Designing a minibinder against a ribosomal protein acetyltransferase

A lone tryptophan sits in a loop at this binding site, near strands that mix glutamates and arginines with small hydrophobic patches. The site belongs to our target, the [ribosomal protein bS18]-alanine N-acetyltransferase from Gemmatimonadota.

Target sequence: MTVIVRPAIDADIESVALIEQSSFSDPWPRPGFEPLVRAPRCMFIVAEEAPSEGVAGYSVARWVEDEAELLNIAVADEQRGKGIGGVMLDHVVRGLEERGIRHIFLEVRDSNTAARELYRSRGFRELSRRAGYYQRPTEDAIVLAWRRGG

Starting minibinder, 92 residues: MKKEVYKIIEKIFKKGLNDKDVIKEIFKRLSKFGLSYTEIADFIIIFVRRWERRGTIPLPREKEMFLFFTIEETLNEYEDNKNVYFFILYRR

Predicted structure:
Amino acid sequence: MTVIVRPAIDADIESVALIEQSSFSDPWPRPGFEPLVRAPRCMFIVAEEAPSEGVAGYSVARWVEDEAELLNIAVADEQRGKGIGGVMLDHVVRGLEERGIRHIFLEVRDSNTAARELYRSRGFRELSRRAGYYQRPTEDAIVLAWRRGG
Amino acid sequence: MKKEVYKIIEKIFKKGLNDKDVIKEIFKRLSKFGLSYTEIADFIIIFVRRWERRGTIPLPREKEMFLFFTIEETLNEYEDNKNVYFFILYRR
């Protein structure tokens, strides 16, 4: 499998917005992605699967001091099951760690077993639960944390 | 330094003011610390996220979104024509 992960550019925004719309019940609007391409303290990356010419997934993280939040990670429906999410997550974690980040946080739907297993396999552990955080349908969020060194 | 910034944010949130007045007061107070307006917005957001992660009474998602939109509106008052990306919330 050949997956290329690189910083997002303006030309990627249409594809990213489509993946967002197909992935989430309350998607970020397209204009929400445009400023992220050049935003400070933000990592906005895309995954491309060769020989494919399209964006297969994207991820957004931001940080302040030594803490980061993984804001979004998504793979296009037709590209799922190929390990692309893991490749993107590894790239993000490594890139944040190289920037001196010591803690990475995220929320995930309680029912999203595949994502939770992916995060757990990369050293994320359950920190807390946010009752009824998600809507459509109403569902708890599990807060996961990654800590540098274990 | 950074500890003092978070203590100021916490103190202002505890005043019982509405969200708009809370956010405006935080920007006013922290601008005197040599922080850029974007940095101030970042500190408010991470304070709220830390509080939510530790709290027994987390903000409903709609109220969290409204608070972040209020931060964006306030930031735009200071940095005319700048796009603000803080209202993009992690939903998954």
């Amino acid at each position: 499998m050949t997956v290329i992960v690189r910083p997002a550019i303006d030309a990627d925004i249409e594809s990213v917005a489509l993946i967002e719309q197909s992935s989430f019940s309350d998607p970020w609007p397209r204009p929400g992605f445009e400023p992220l391409v050049r935003a400070p303290r933000c990592m906005f990356i895309v995954a491309e699967e060769a020989p494919s010419e399209g964006v297969a997934g994207y991820s957004v993280a931001r940080w302040v001091e030594d803490e980061a939040e993984l804001l979004n990670i998504a793979v296009a429906d037709e590209q799922r099951g190929k390990g692309i999410g893991g490749v993107m997550l590894d790239h993000v974690v490594r890139g944040l760690e190289e920037r001196g980040i010591r803690h990475i946080f995220l929320e995930v739907r309680d029912s999203n077993t595949a994502a939770r297993e992916l995060y757990r396999s990369r050293g994320f552990r359950e920190l807390s639960r946010r009752a009824g955080y998600y809507q459509r349908p109403t569902e708890d969020a599990i807060v996961l944390a990654w800590r540098r060194g274990g | 330094m950074k500890k003092e910034v978070y203590k100021i944010i916490e103190k202002i949130f505890k005043k019982g003011l509405n969200d708009k007045d809370v956010i405006k007061e935080i920007f006013k107070r922290l601008s005197k610390f040599g922080l850029s307006y974007t940095e101030i917005a970042d500190f408010i957001i991470i304070f709220v996220r830390r509080w939510e992660r530790r709290g027994t009474i987390p903000l409903p998602r709609e109220k969290e979104m409204f608070l972040f939109f209020t931060i964006e509106e306030t930031l735009n008052e200071y940095e005319d024509n700048k796009n603000v990306y803080f209202f993009i919330l992690y939903r998954r």

All the structures and shifts in binding here come from computation, not experiment. Each variant changes the binder, building on the best design so far, and is compared with that design.

What does T38S do in helix 3? Prediction: affinity stays about the same. The binder's Thr38 only grazes the target's Arg41, while serine forms a hydrogen bond with it. The new bond brings no clear benefit, so threonine stays.

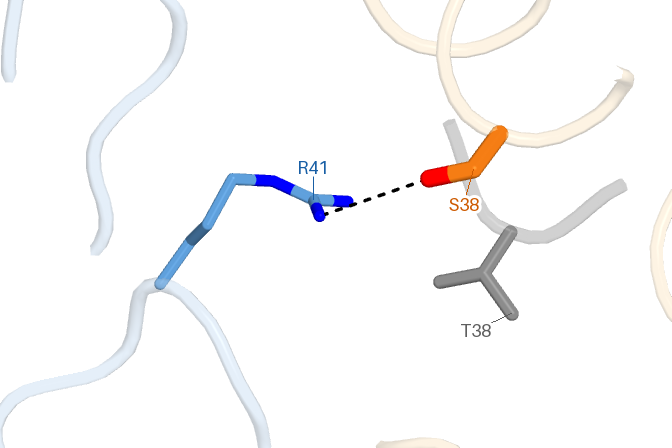
T38S beside the target's Arg41, with the old side chain in gray, the new one in orange and the target in blue. Each close-up shows one of several predicted models, with close polar atoms joined by dashes; the discussion ignores those that don't recur across predictions.

How does E64L+R92K fare? Prediction: affinity decreases. Beforehand, Glu64 in binder helix 4 forms a salt bridge with the target's Arg130 and a hydrogen bond with its Tyr133, while the binder's last residue, Arg92, rests against the target's Phe24. The variant cannot be placed reliably on the target, so its contacts are unknown. Both changes are dropped.

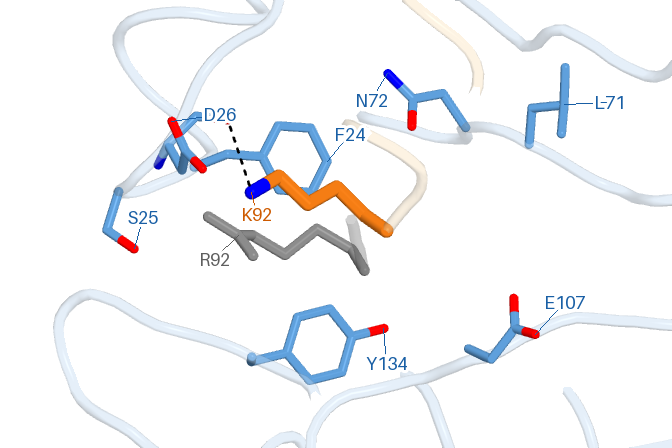
R92K, with target residues including Phe24, Asp26 and Tyr134.

What about I46M+P58D? Prediction: a large increase in affinity. In helix 3, Met46 keeps isoleucine's contact with the target's Val64 and lies against Glu69 instead of Glu67. In a binder loop, Pro58 hardly reaches the target's Arg130, whereas Asp58 makes a salt bridge to it.

Elsewhere, the binder's Lys2 and Thr38 gain bonds to the target's Asp66 and Arg41, respectively, and its Arg53 loses a bridge to the target's Glu67. A flexible hydrophobic side chain and a complementary charge could each help, but their effects cannot be separated here. Both are carried forward.

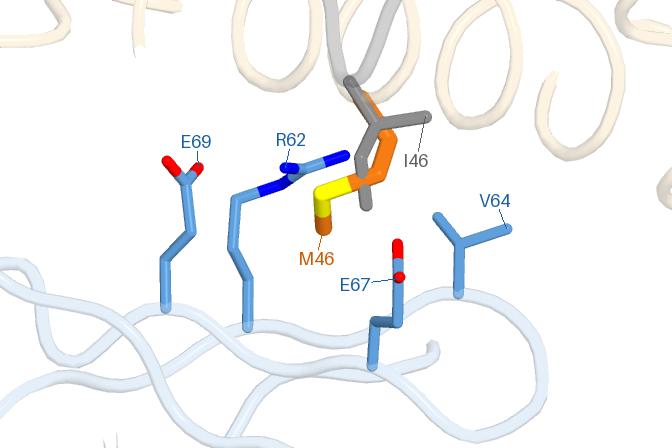
I46M among the target's Arg62, Val64, Glu67 and Glu69.

What happens when R49E reverses a charge in helix 3? Prediction: affinity goes down. The binder's Arg49 bridges the target's Glu69 and Glu107, although it sits close to the positive Arg130. Glutamate finds the target's Arg62 instead, but gives up both original bridges and puts negative charge beside Glu69. This acidic patch probably prefers a positive partner, and arginine stays.

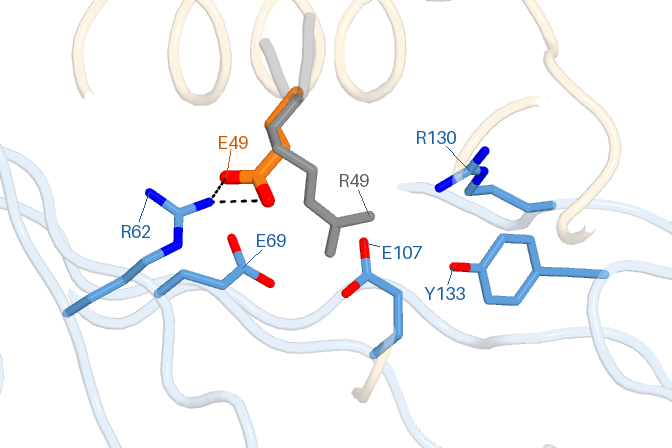
R49E with the target's Arg62, Glu69, Glu107, Arg130 and Tyr133.

Where does M46K+R61I lead? Prediction: to lower affinity. The binder's Lys46 still touches the target's Val64, bonds to its backbone and bridges to Glu65, but lies against Glu67 rather than Glu69. In helix 4, Ile61 meets the target's Tyr133 as arginine does. The binder also loses links to the target's Asp66 and Ser128 while regaining one to Glu67. The losses may outweigh the gains, though neither change can be blamed alone. Neither is kept.

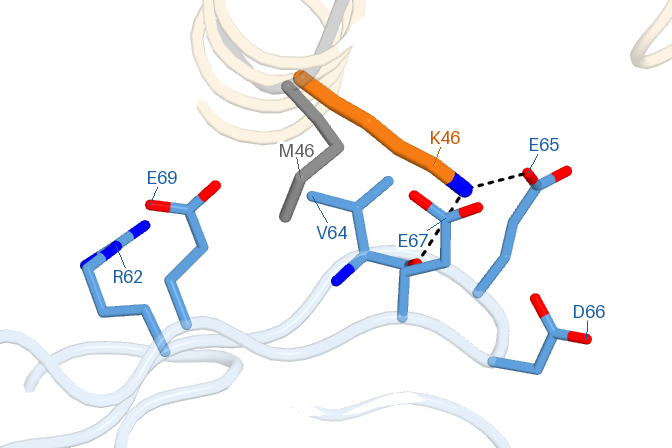
M46K near the target's Val64, Glu65, Glu67 and Glu69.

What comes of D42T+E52R, both in helix 3? Prediction: affinity falls. The binder's Asp42 bridges the target's Arg41 and Arg62, while threonine manages only a hydrogen bond to Arg62. The binder's Glu52 pairs with the target's Arg130, and arginine puts a like charge there, although it reaches Glu107. Removing two acids that face target arginines plausibly explains the decrease, and both acids stay.

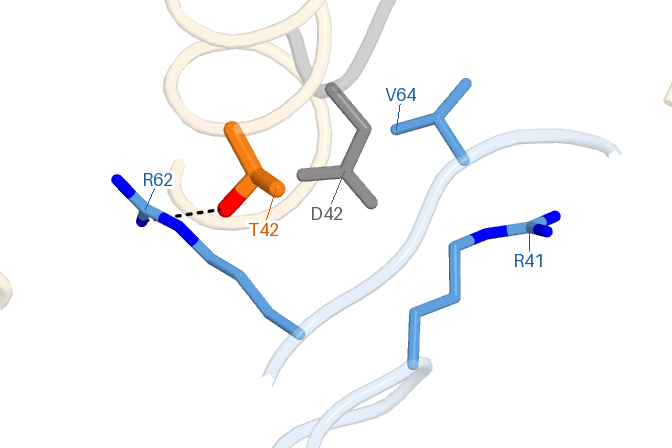
D42T beside the target's Arg41, Arg62 and Val64.

What does L89T do in the binder's tail loop? Prediction: little difference in affinity. Leu89 touches the target's Leu71, whereas threonine settles against Trp28, the site's tryptophan, with a backbone hydrogen bond. The binder also picks up contacts with the target's Asp26 and Pro29. It looks like an even trade, and leucine remains.

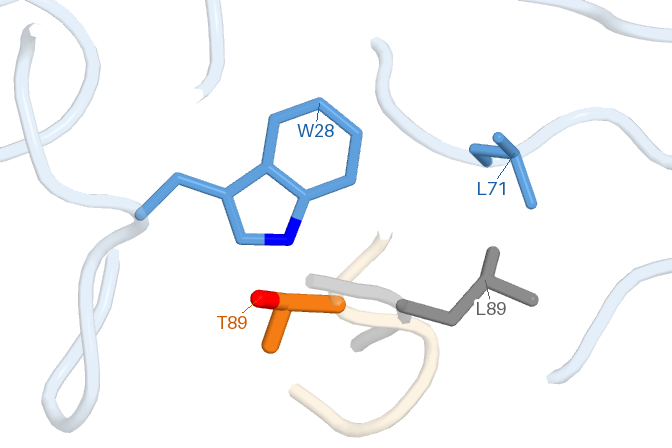
L89T with the target's Trp28 and Leu71.

And F43H, in helix 3? Prediction: affinity holds steady. Either ring lies against the target's Val64 and Glu65, so histidine seems able to fill the same role. The binder's Arg53 regains its bridge to the target's Glu67 without evident benefit. Phenylalanine is retained.

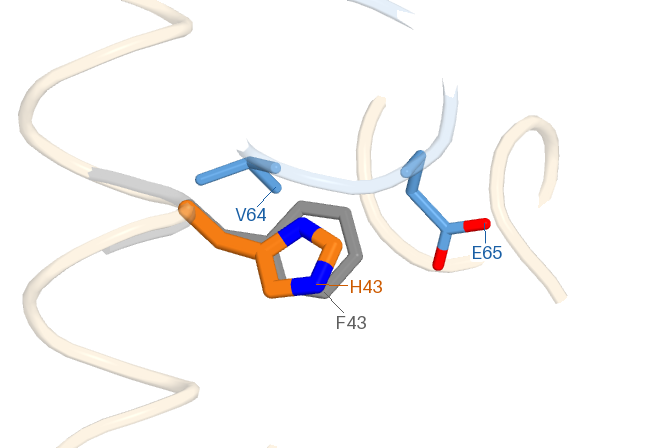
F43H beside the target's Val64 and Glu65.

How does R49K+I88L compare? Prediction: affinity is essentially unchanged. The binder's Lys49 keeps the bridge to the target's Glu107 and still touches Glu69, though without a salt bridge. In the tail, Leu88 preserves isoleucine's contacts with the target's Trp28 and Pro29. Positive charge at binder position 49 may matter more than exact shape. The pair is not adopted.

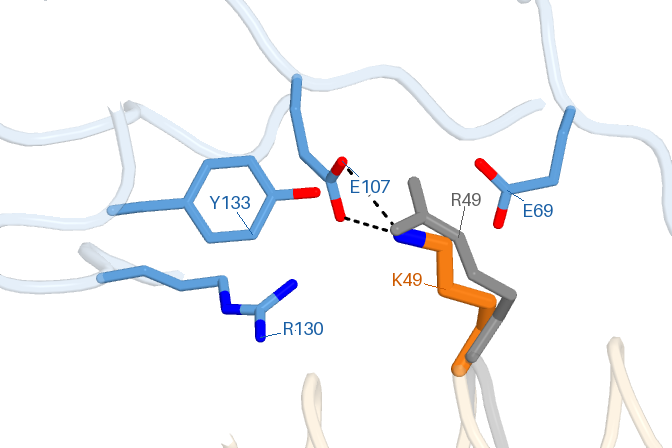
R49K among the target's Glu69, Glu107, Arg130 and Tyr133.

What is the effect of K2H+E39K? Prediction: no clear shift in affinity. In helix 1, His2 stays against the target's Glu65 but lacks lysine's bridge to Asp66. In helix 3, Lys39 touches the target's Arg41, as glutamate does, and adds Val64. These positions may be tolerant, or the effects may cancel. The best design so far stands.

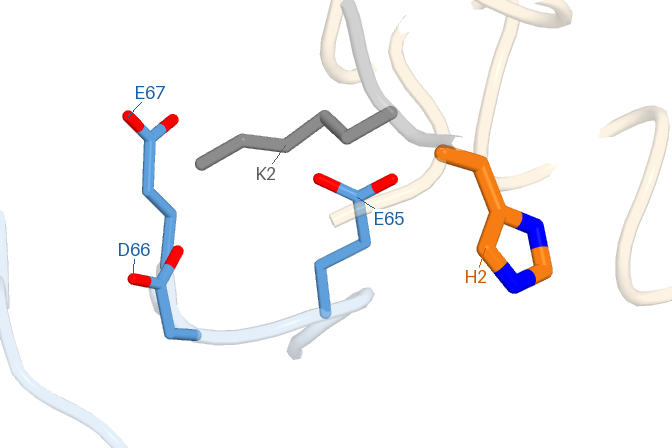
K2H near the target's Glu65, Asp66 and Glu67.

What follows from E64L+R91I? Prediction: about the same affinity. Neither new side chain keeps a steady hold on the target, so the binder gives up Glu64's bonds to the target's Arg130 and Tyr133, along with Arg91's contact with that tyrosine. New contacts with the target's Asp26 and Tyr134 may compensate. Since E64L is tolerated here, the earlier decrease may stem from R92K or from that particular pairing. This variant is also set aside.

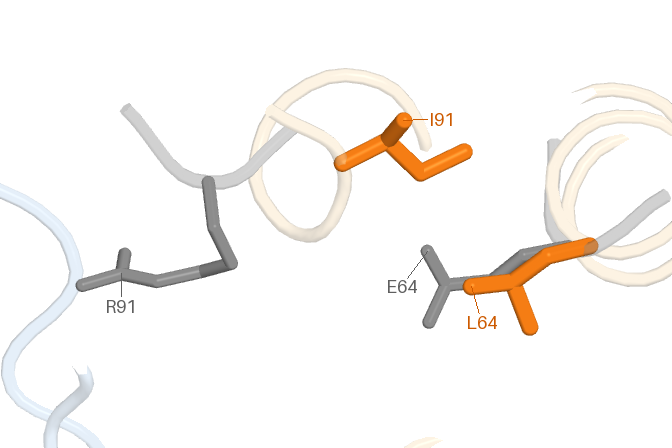
E64L+R91I, with the old binder laid onto the new pose and no target residue close enough to draw.

What does F86H do in the tail? Prediction: affinity increases. The binder's Phe86 only brushes the target's Pro35, and histidine only brushes its Arg62, so direct contacts do not explain the gain. Farther along the tail, Arg91 takes over the target's Glu20 and Phe24 from the binder's Arg92 and adds a hydrogen bond to the target's Asn72. A better-seated tail may be the reason. His86 joins the best design so far.

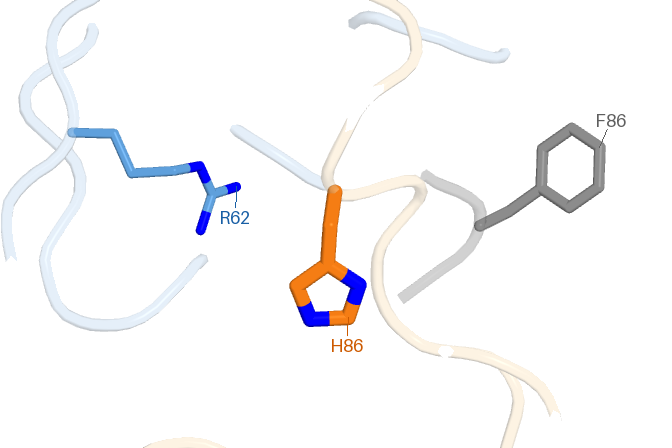
F86H near the target's Arg62, with the old binder laid onto the new pose.

How about I88E+L89T? Prediction: affinity drops sharply. The binder's Ile88 has only a glancing contact with the target's Trp28, and glutamate lies against Pro29. The binder's Leu89 touches both Trp28 and Leu36 of the target, while threonine keeps only Trp28. Farther along, Tyr90 loses its hydrogen bond to the target's Glu69, and the binder's Arg91 leaves the target's Glu20 and Phe24. Two polar side chains beside a hydrophobic patch may unsettle the tail. Both are discarded.

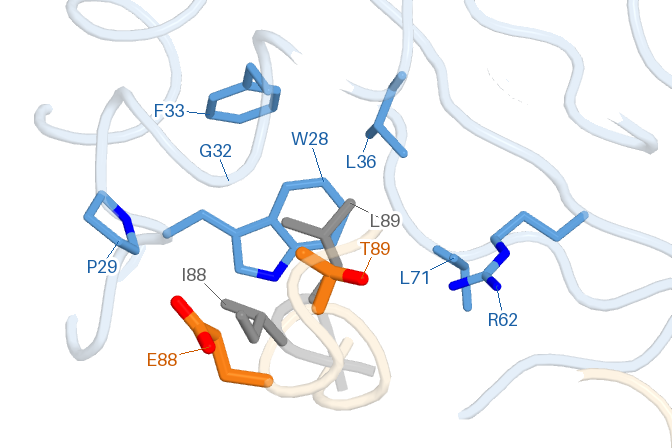
I88E+L89T, with target residues including Trp28, Pro29 and Leu36.

What happens with E52N? Prediction: a large decrease in affinity. Asparagine still touches the target's Arg130, but it is neutral and cannot form glutamate's salt bridge. The binder shifts, and its Tyr90 comes away from the target's Glu69 and Leu71. The bridge therefore seems to help position the whole binder, and Glu52 stays.

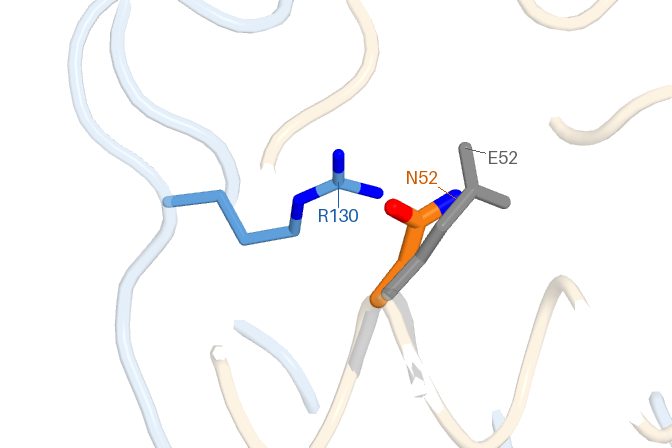
E52N beside the target's Arg130.

What does Y6F do in helix 1? Prediction: affinity falls steeply. The binder's Tyr6 makes only slight contact with the target's Glu67, and phenylalanine makes no steady contact, a difference too small to explain the result. The binder's Met46 and Tyr90 both lose hold of the target's Glu69, so the hydroxyl may matter indirectly. Tyrosine is kept.

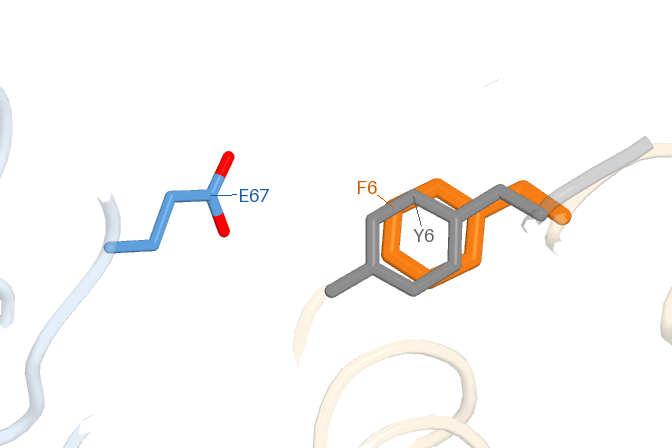
Y6F near the target's Glu67.

How does L89T fare alone, now that the binder carries His86? Prediction: affinity decreases. Leucine lies against the target's Trp28 and Leu36, whereas threonine just skims Trp28, and the binder's Arg91 loses the target's Phe24 and Asn72. The same change is neutral before F86H, which suggests that the rearranged tail depends more on leucine. The decrease is smaller than with I88E+L89T, implying that I88E adds a cost in that pair. Leucine stays.

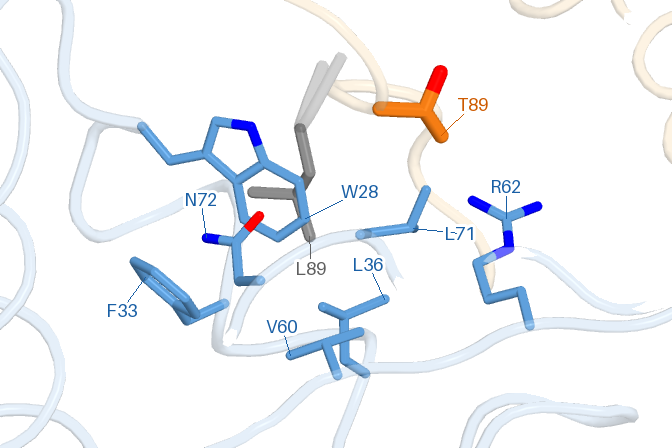
L89T, with target residues including Trp28, Leu36 and Leu71.

The best design overall is I46M+P58D+F86H, with a confidently modelled interface and much higher predicted affinity than the start.

Final sequence: MKKEVYKIIEKIFKKGLNDKDVIKEIFKRLSKFGLSYTEIADFIIMFVRRWERRGTIDLPREKEMFLFFTIEETLNEYEDNKNVYHFILYRR

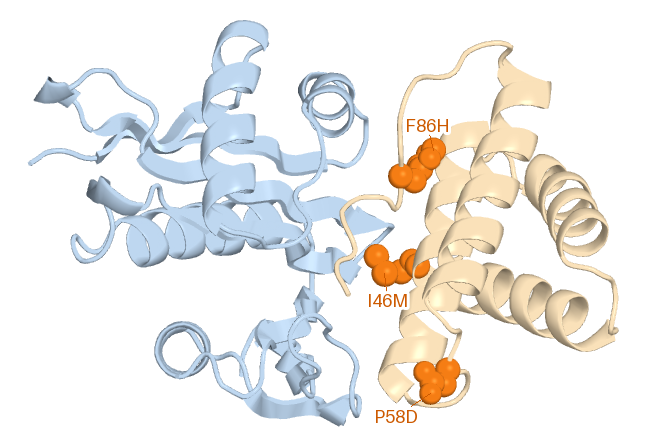
The final complex, with the target in pale blue, the binder in pale orange and the side chains that differ from the start as orange spheres.

What does this target want from a binder? The predictions favor a helix 3 whose charges complement the site: acids at binder positions 42 and 52 for the target's Arg41, Arg62 and Arg130, and a positive side chain at 49 for its Glu69 and Glu107. They also favor methionine at 46, against the target's Val64, together with aspartate at 58, although that aspartate's bridge is not among the final contacts.

In the tail, they favor histidine at 86 and a hydrophobic leucine at 89 against the target's Trp28 and Leu36. In that arrangement, the binder's Tyr90 and Arg91 reach the target's Glu69 and Glu20, respectively. The predictions argue against reversing the charge at 49, neutralizing 52, making 88 and 89 polar in this tail, or removing the hydroxyl of the binder's Tyr6, however peripheral it looks.